# Side-chain replacements in an antibody Fv directed at a Cloacibacillus transcriptional regulator

The target was a transcriptional regulator from Cloacibacillus, possibly a single domain of the full protein. The site comprised short helices and adjoining loops, where basic residues flanked a stretch of mostly small side chains. All structures and binding effects described here were computed, and none was measured.

Target sequence: MVYKNGFRVWDEEFERELYTSEEIQENNIQAQLMCELIRARQEKNVSQRDLKEMTGIAQSTIARIESGATVPSLTTLIKILAPLGKTLAIVPITKN

Starting Fv: VH: EVQLQESGPSLVKPSQTLSLTCSVTGDSVTSEYWSWIRKFPGNKLEYMGYIDTGGKTNYHPSLKSRISITRDTSKNQHYLQLSSVTTEDTATYYCANEDGDYWGEGTLVTVSA VL: DIVLTQSPATLSVTPGDSVSLSCRASQSVKNLLHWYQQKSHESPRLLIKYASERDSGIPSRFSGSGSGTDFTLSINSVETEDFGMYFCQQIYELPLTFGGGTKLEIK

Structure prediction before any mutation:
């Protein structure tokens, strides 16, 4: 089991866990997305209040999404990411 | 300046539907998440739910079988409907934005036979 | 549902006193907690957002602190217009919930 920057590195053990617990994969992806959202916003010096003004999404909702308390819809996530110059992509699973 | 004003009947009989209107001025009803909150006798506040900018709603689970929050963009209003009321629904009802920086004056609704 | 417990239920003070109001959450809400003031016959007024940020136009004698489960609203040198009810609200998890309130009254 290998970690890098707080994230589990793909390896054979991880693949076996993947086949046995799809819920674990969902949680890891959601956590990574929330971390990347916070990072993208901070890199542009955009506050949550600024993001509300740019998107029309309530600041409380943005705060809950970033905290992991709620899972955003795809539509909501796209609206938040667009003013940050970010988008979503489907990428291959990378093995070590 | 954003202003909110609740309107509707002050007295509703048990088993009827409570219907309230929130009129929004100084902002568009599609520009904010709009919420309904009620204050019971004894100063207990309950968050009832919201309607987002796209018209999607989120309701308190205990109310979801009885509550409807809707809007009319041409009148710049949003609405609360609460069906099958009982005397336990007696409260002052407020409309507000979800972030809590705009509130209406509140309207007391009494549910009594 | 996240339960917010406010204490004391009533706080009797003389203008000029400094006071602290407590709000305790049943689980961590991080910094996602707001404070409201409600005077008699008025609607709630947002005072402090995100645990410590004063809303626009709120006097500097109001301040908020805390994170996780324990939060404090402080009023430095209470003025006569400050008497009324104070509520905390968590915005961490739906359904959003309020505390039971603290009544600040003149001694």
């Amino acid at each position: 089991m290998v970690y890098k920057n707080g994230f589990r590195v793909w390896d054979e053990e991880f693949e076996r866990e993947l086949y046995t617990s799809e819920e674990i994969q969902e949680n890891n992806i959601q956590a990574q997305l929330m971390c990347e959202l916070i990072r993208a916003r901070q890199e542009k010096n955009v506050s949550q209040r600024d993001l509300k003004e740019m998107t029309g999404i309530a600041q409380s909702t943005i705060a809950r999404i970033e905290s992991g308390a709620t899972v955003p819809s795809l539509t909501t996530l796209i609206k938040i990411l667009a003013p940050l110059g970010k988008t979503l992509a489907i990428v291959p699973i990378t093995k070590n | 300046e954003v202003q909110l004003q609740e309107s509707g009947p002050s007295l509703v009989k048990p088993s009827q539907t409570l219907s309230l209107t929130c009129s929004v001025t100084g902002d568009s009803v599609t520009s904010e998440y709009w919420s309904w909150i009620r204050k019971f006798p004894g100063n207990k506040l309950e968050y009832m739910g919201y309607i987002d900018t796209g018209g999607k709603t989120n309701y308190h689970p205990s109310l979801k079988s009885r509550i409807s929050i809707t809007r009319d963009t041409s009148k710049n209003q949003h609405y609360l409907q609460l069906s099958s009321v009982t005397t336990e629904d007696t409260a002052t009802y407020y409309c507000a934005n979800e972030d809590g920086d705009y509130w209406g004056e509140g309207t007391l609704v009494t549910v009594s036979a | 549902d996240i339960v917010l417990t406010q204490s004391p239920a009533t706080l009797s003070v003389t203008p000029g006193d400094s006071v602290s109001l407590s709000c305790r959450a049943s689980q961590s809400v991080k910094n996602l907690l707001h404070w409201y003031q409600q005077k008699s016959h008025e609607s709630p007024r947002l005072l402090i957002k995100y645990a410590s940020e004063r809303d626009s136009g709120i006097p500097s004698r109001f301040s908020g602190s805390g994170s996780g489960t324990d939060f404090t609203l402080s009023i430095n040198s209470v003025e006569t217009e400050d008497f009324g009810m104070y509520f905390c609200q968590q915005i961490y998890e739906l359904p959003l919930t309020f505390g039971g309130g603290t009544k600040l009254e003149i001694k």

Numbering is sequential along each chain. Antibody residues are marked HC (heavy chain) or LC (light chain), and unmarked residues belong to the target. In the starting model, the HC covered K52 and the G56 to S60 segment, while the LC lay mainly along Q59 to A69. Each variant was made from, and compared with, the best design up to that point, called the parent sequence.

## 1. LC positions 30, 50 and 91

Three LC replacements, K to T at position 30, Y to L at position 50 and I to D at position 91, were predicted to render the antibody less potent at binding than the parent sequence. LC K30 had hydrogen-bonded to the S67 backbone and LC Y50 had packed against Q59, whereas their successors only grazed the target. LC D91 formed a salt bridge with R64 but gave up the isoleucine's packing on S60 and its backbone hydrogen bond to R64. Elsewhere, HC D101 gained a salt bridge with R49, and HC E98 lost its hydrogen bond to S60. The new charge pairs apparently did not offset the looser fit.

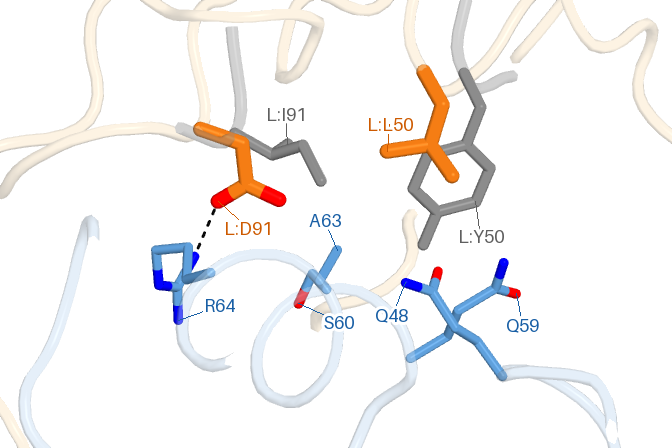
LC Y to L at position 50 and I to D at position 91 are shown with Q59, S60, A63 and R64, with old side chains gray, new ones orange and target residues blue. These views use one predicted model apiece and draw its polar contacts as dashes; the text goes by what most predictions agree on, which may be fewer bonds.

## 2. HC position 33

The variant with Y to D at HC position 33 was predicted to bind about as strongly as the parent sequence, which was retained. The CDR-H1 tyrosine had rested on I57 and A58. Aspartate kept only the A58 contact, and HC E98 no longer packed on A58. The ring therefore seemed to contribute less than its size suggested.

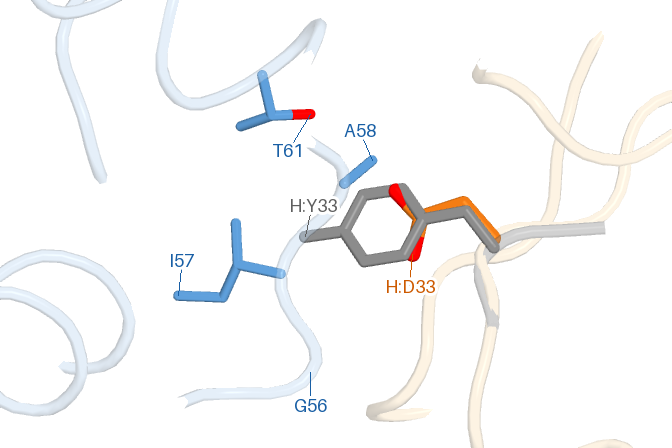
HC Y to D at position 33 is shown beside I57 and A58.

## 3. HC position 98 and LC positions 49 and 53

Taken together, E to S at HC position 98, K to E at LC position 49 and E to S at LC position 53 were predicted to give far looser binding than the parent sequence. No reliable bound arrangement emerged. In CDR-H3, HC E98 had packed on A58, hydrogen-bonded to S60 and paired with R64, a span that serine is too short to cover. Framework residue LC K49 had faced the like charge of R49, and LC E53 had made no persistent contact. Any benefit from relieving that repulsion could not be separated from the other changes.

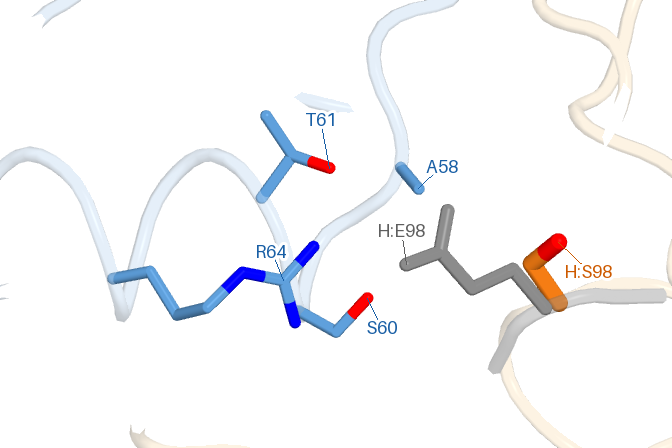
HC E to S at position 98 is overlaid on the parent pose near A58, S60 and R64.

## 4. HC positions 33, 53 and 99

The HC replacements Y to L at position 33, T to N at position 53 and D to N at position 99 made the antibody a much poorer predicted binder, with no dependable pose. HC Y33 had covered I57 and A58, and HC T53 had sat against G56. HC D99 had formed a salt bridge with K52, packed on A58 and Q59, and hydrogen-bonded to the Q59 and S60 backbone and the S60 side chain. Asparagine preserves that shape but removes the charge and turns an acceptor into a donor. This was a plausible cause, although it was not tested alone.

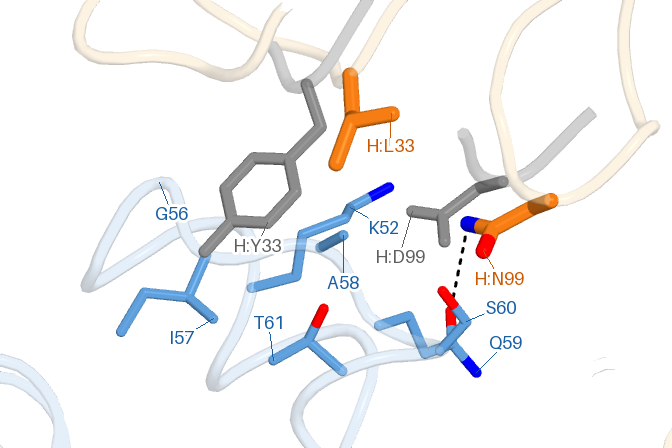
HC D to N at position 99 and Y to L at position 33 appear with K52 and the G56 to T61 segment.

## 5. HC position 98

The variant with E to W at HC position 98 was computed to bind far less strongly than the parent sequence. It could not be placed confidently on the target. This single replacement showed that the position was sensitive: the bulky indole may not have fitted among A58, S60 and R64, and it offered arginine no counter-charge.

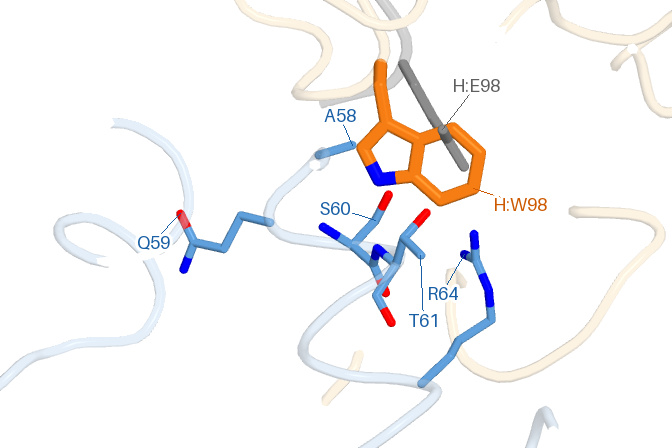
HC E to W at position 98 is superimposed on the parent pose beside A58, S60 and R64.

## 6. HC position 33 and LC positions 32 and 53

In combination, Y to D at HC position 33, L to D at LC position 32 and E to G at LC position 53 gave a variant expected to bind far less tightly than the parent sequence. The model found no convincing complex. Because the HC replacement had been tolerated alone, suspicion fell on the LC changes or the combination. LC L32 had packed against A63 and R64, and aspartate there would trade a nonpolar surface for a charge that is costly to bury. LC E53 had lacked a stable target contact.

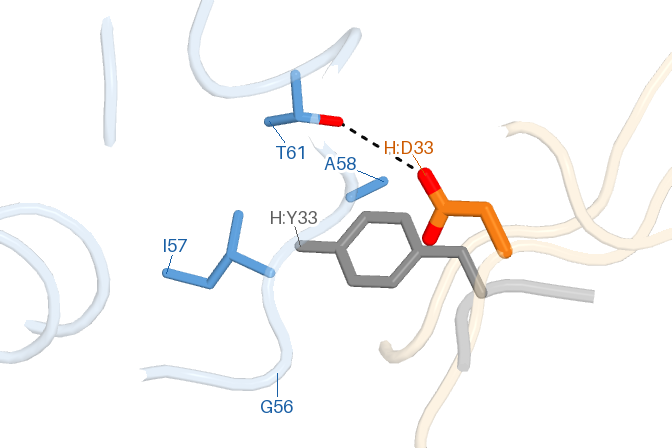
HC Y to D at position 33 is drawn with G56, I57, A58 and T61.

## 7. HC position 101

Replacing D with E at HC position 101 was predicted to render the antibody more potent at binding, and this variant became the parent sequence. The CDR-H3 aspartate had made no lasting contact, whereas glutamate formed a salt bridge with K52. The extra methylene presumably brought the same charge within reach of the lysine. The improvement came despite the loss of the hydrogen bond between HC E98 and S60.

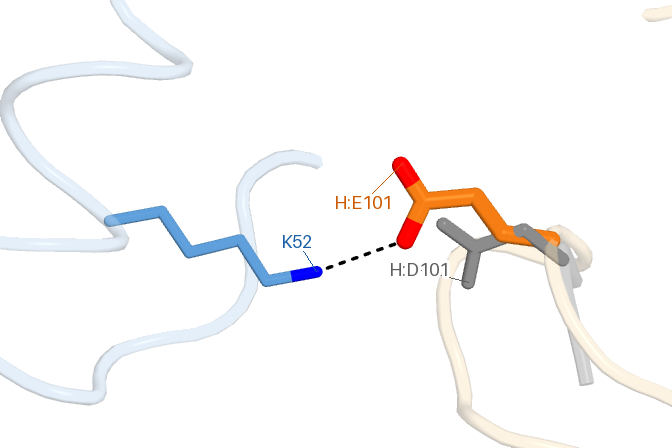
HC D to E at position 101 is shown with K52.

## 8. HC position 32

The variant with E to Y at HC position 32 was predicted to bind less strongly than the new parent sequence. The CDR-H1 glutamate had paired with K52, while tyrosine found no consistent partner. Although HC D99 and HC E101 also engaged K52 in the parent, the acid at HC position 32 did not appear to be redundant.

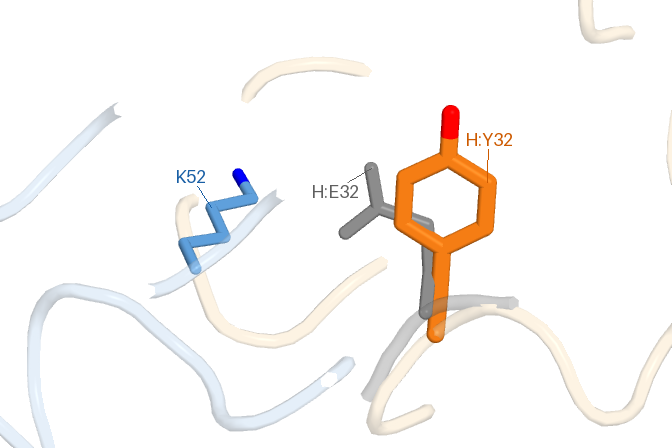
HC E to Y at position 32 is shown with K52.

## 9. HC position 54 and LC positions 55 and 96

Taken together, G to D at HC position 54, D to E at LC position 55 and L to P at LC position 96 were predicted to give tighter binding, and all three passed into the parent sequence. In CDR-H2, where glycine had made no regular contact, HC D54 formed a salt bridge with K79. Neither residue at LC position 55 engaged the target steadily, and LC P96 gave up the leucine's faint contact with R64. The new salt bridge was the most evident explanation, but the LC changes could have contributed through loop shape.

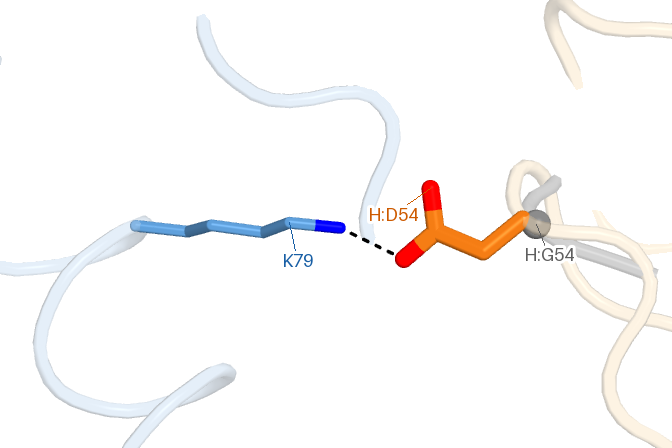
HC G to D at position 54 is shown with K79.

## 10. HC positions 31 and 99 and LC position 94

Replacing S with Y at HC position 31, D with G at HC position 99 and L with F at LC position 94 left the antibody far less potent in the prediction, without a trustworthy pose. Glycine removed the carboxylate that had tied K52 to Q59 and S60, and may have loosened CDR-H3. The aromatic rings also added bulk where HC S31 had brushed G56 and LC L94 had lain against R64.

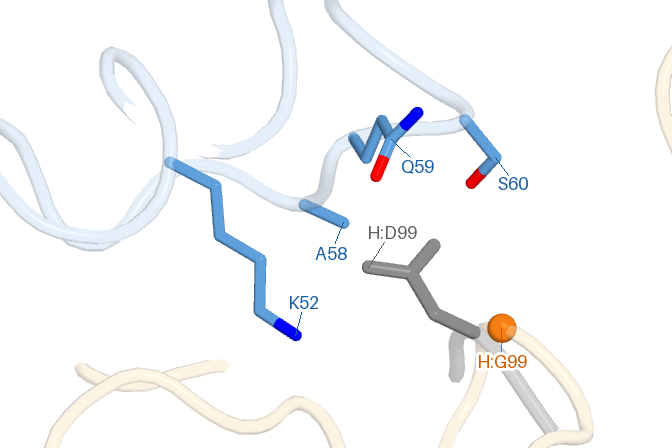
HC D to G at position 99 appears with K52, A58, Q59 and S60.

## 11. HC positions 97 and 99 and LC position 94

The variant with N to E at HC position 97, D to N at HC position 99 and L to H at LC position 94 was expected to bind much less strongly than the parent sequence. Its placement on the target was uncertain. HC N97 had only just reached K52, and an acid there did not rescue a design lacking the charge of HC D99. Histidine also put a polar ring where LC L94 had packed on R64, so the cause remained ambiguous.

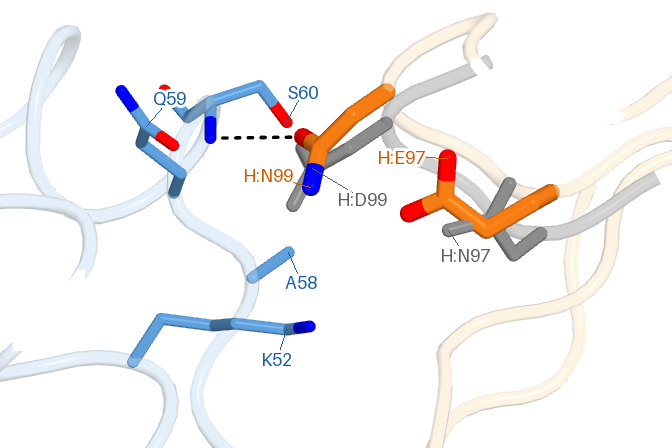
HC D to N at position 99 and N to E at position 97 appear with K52, A58, Q59 and S60.

## 12. HC position 101 and LC positions 91 and 94

Together, E to R at HC position 101, I to T at LC position 91 and L to F at LC position 94 gave a variant expected to bind far less tightly than the parent sequence. No well-defined complex was obtained. By this stage HC E101 paired with both R49 and K52, which would be expected to repel an arginine. The CDR-L3 replacements also altered the aliphatic side chains lying against S60 and R64.

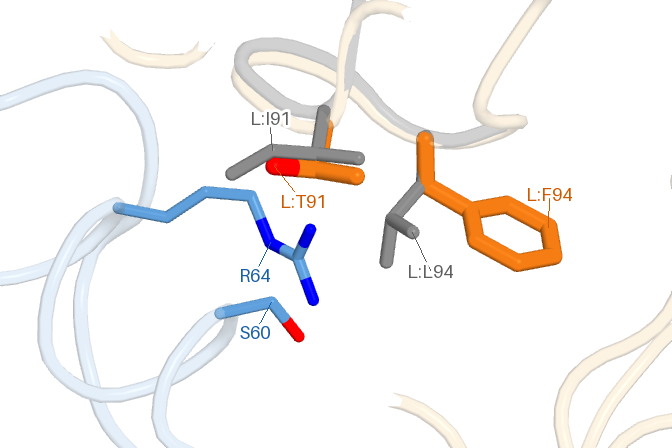
LC I to T at position 91 and L to F at position 94 are overlaid on the parent pose near S60 and R64.

## 13. HC positions 98 and 99 and LC position 32

The replacements E to D at HC position 98, D to Y at HC position 99 and L to F at LC position 32 sharply lowered predicted potency, and no credible pose was found. In this parent, HC E98 retained only its packing on A58, while LC L32 lay against A63, R64 and S67. Tyrosine could not reproduce the charged network of HC D99, and either new ring may have crowded the interface.

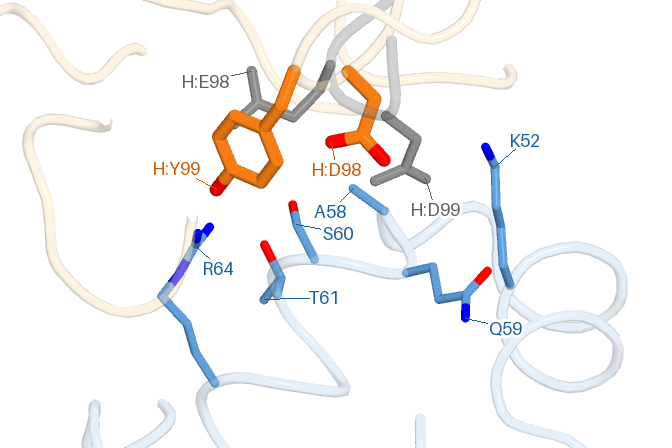
HC D to Y at position 99 and E to D at position 98 are superimposed on the parent pose with K52, A58 to T61 and R64.

## 14. HC positions 31, 32 and 53

The HC variant with S to A at position 31, E to K at position 32 and T to S at position 53 was computed to bind far less strongly than the parent sequence. It did not settle into a reliable pose. HC S31 and HC T53 had both bordered G56 and were only modestly trimmed. The charge reversal was the likelier cause, since it set a lysine opposite K52 in place of a salt bridge already shown to be useful in the model.

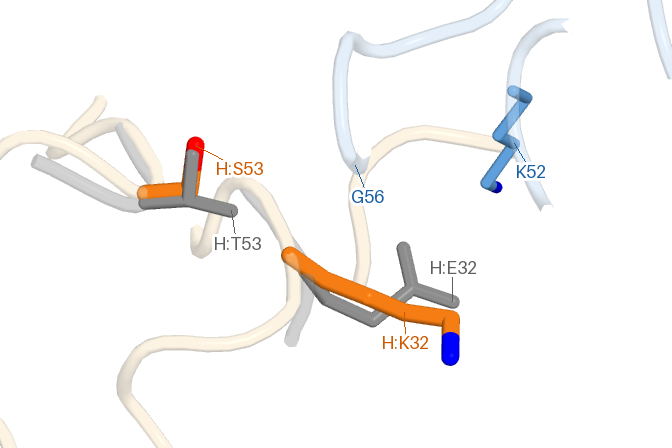
HC T to S at position 53 and E to K at position 32 are overlaid on the parent pose with G56 and K52.

## 15. HC position 33

Taken alone, Y to F at HC position 33 was predicted to give about as tight binding as the parent sequence, which stayed unchanged. Phenylalanine covered I57 and A58 as tyrosine had, suggesting that the hydroxyl was dispensable. With the earlier aspartate result, this marked the position as tolerant.

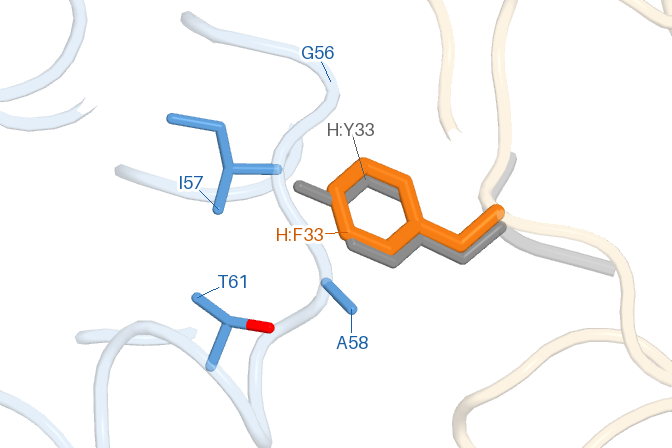
HC Y to F at position 33 is shown beside I57 and A58.

## 16. HC positions 31 and 101 and LC position 94

Replacing S with R at HC position 31, E with I at HC position 101 and L with R at LC position 94 was predicted to render the antibody far less potent at binding. HC R31 merely skimmed G56, as serine had. HC I101 lost the salt bridges with R49 and K52, keeping only a slight touch on the lysine. LC R94 still packed on R64 but brought a like charge close to it. Lost attraction and added repulsion at this basic site offered a reasonable joint explanation.

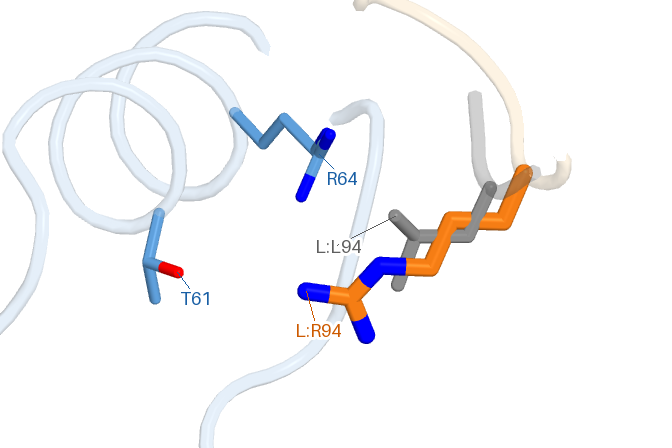
LC L to R at position 94 is drawn with T61 and R64.

## 17. HC positions 53 and 54 and LC position 92

The variant with T to S at HC position 53, D to N at HC position 54 and Y to G at LC position 92 was predicted to bind less strongly than the parent sequence. Each replacement thinned a contact. HC S53 scarcely reached G56, HC N54 held K79 by a hydrogen bond instead of a salt bridge, and LC G92 only brushed R64 and A69, where tyrosine had packed on A69. Their separate costs were not resolved.

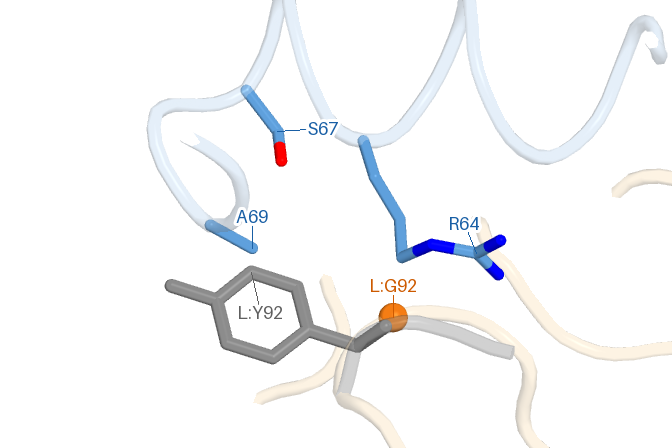
LC Y to G at position 92 is drawn with R64, S67 and A69.

## 18. HC positions 53 and 99 and LC position 91

Taken together, T to S at HC position 53, D to S at HC position 99 and I to Y at LC position 91 gave a variant expected to bind far less tightly than the parent sequence. The bound arrangement could not be established. HC S53, next to G56, had been compatible with a pose in the preceding variant, which pointed toward the other replacements. Serine lacked the charge and reach of HC D99, and tyrosine may have been too large for the space LC I91 occupied against S60.

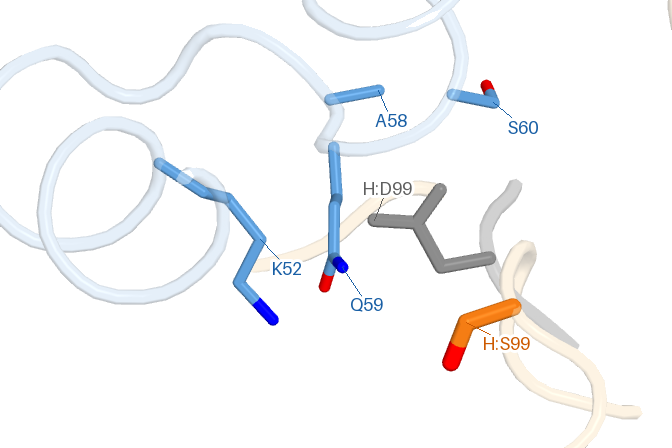
HC D to S at position 99 appears with K52, A58, Q59 and S60.

## Final design and preferences of the site

The best design was variant 9. It carried G to D at HC position 54, D to E at HC position 101, D to E at LC position 55 and L to P at LC position 96. It was predicted to bind far better than the starting Fv, with moderate confidence in the modelled interface.

Final Fv: VH: EVQLQESGPSLVKPSQTLSLTCSVTGDSVTSEYWSWIRKFPGNKLEYMGYIDTDGKTNYHPSLKSRISITRDTSKNQHYLQLSSVTTEDTATYYCANEDGEYWGEGTLVTVSA VL: DIVLTQSPATLSVTPGDSVSLSCRASQSVKNLLHWYQQKSHESPRLLIKYASERESGIPSRFSGSGSGTDFTLSINSVETEDFGMYFCQQIYELPPTFGGGTKLEIK

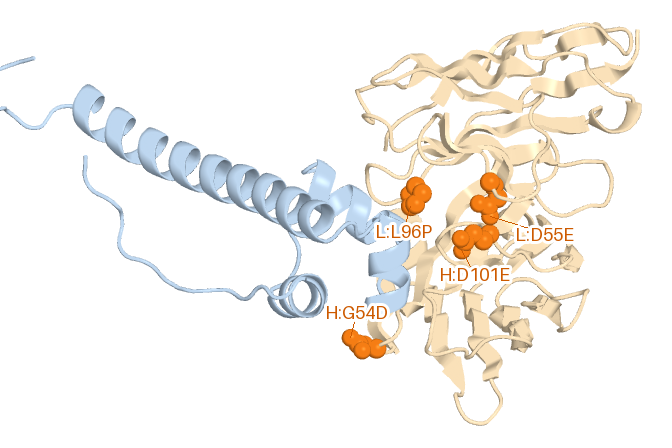
The final complex is shown with the target pale blue, the antibody pale orange and the side chains that differ from the start as orange spheres.

The predictions favored HC acids placed within reach of the target's basic residues: HC E32 against K52, HC E101 against R49 and K52, and probably HC D54 against K79. They also favored keeping HC D99, which linked K52 to Q59 and S60. Every variant that replaced it lost a dependable pose, although each carried other changes too. HC position 98 was best left as glutamate and did not accept tryptophan, whereas HC position 33 tolerated both phenylalanine and aspartate.

Along the rest of the site, the predictions favored retaining the existing close fit, on evidence from combined replacements. This meant aliphatic side chains at LC positions 32, 91 and 94 around S60, A63 and R64, tyrosines at LC positions 50 and 92 against Q59 and A69, LC K30 at the S67 backbone, and HC T53 against G56. They disfavored positive charge facing R49, K52 or R64, added bulk near A58 and S60, and acids introduced at the expense of LC packing.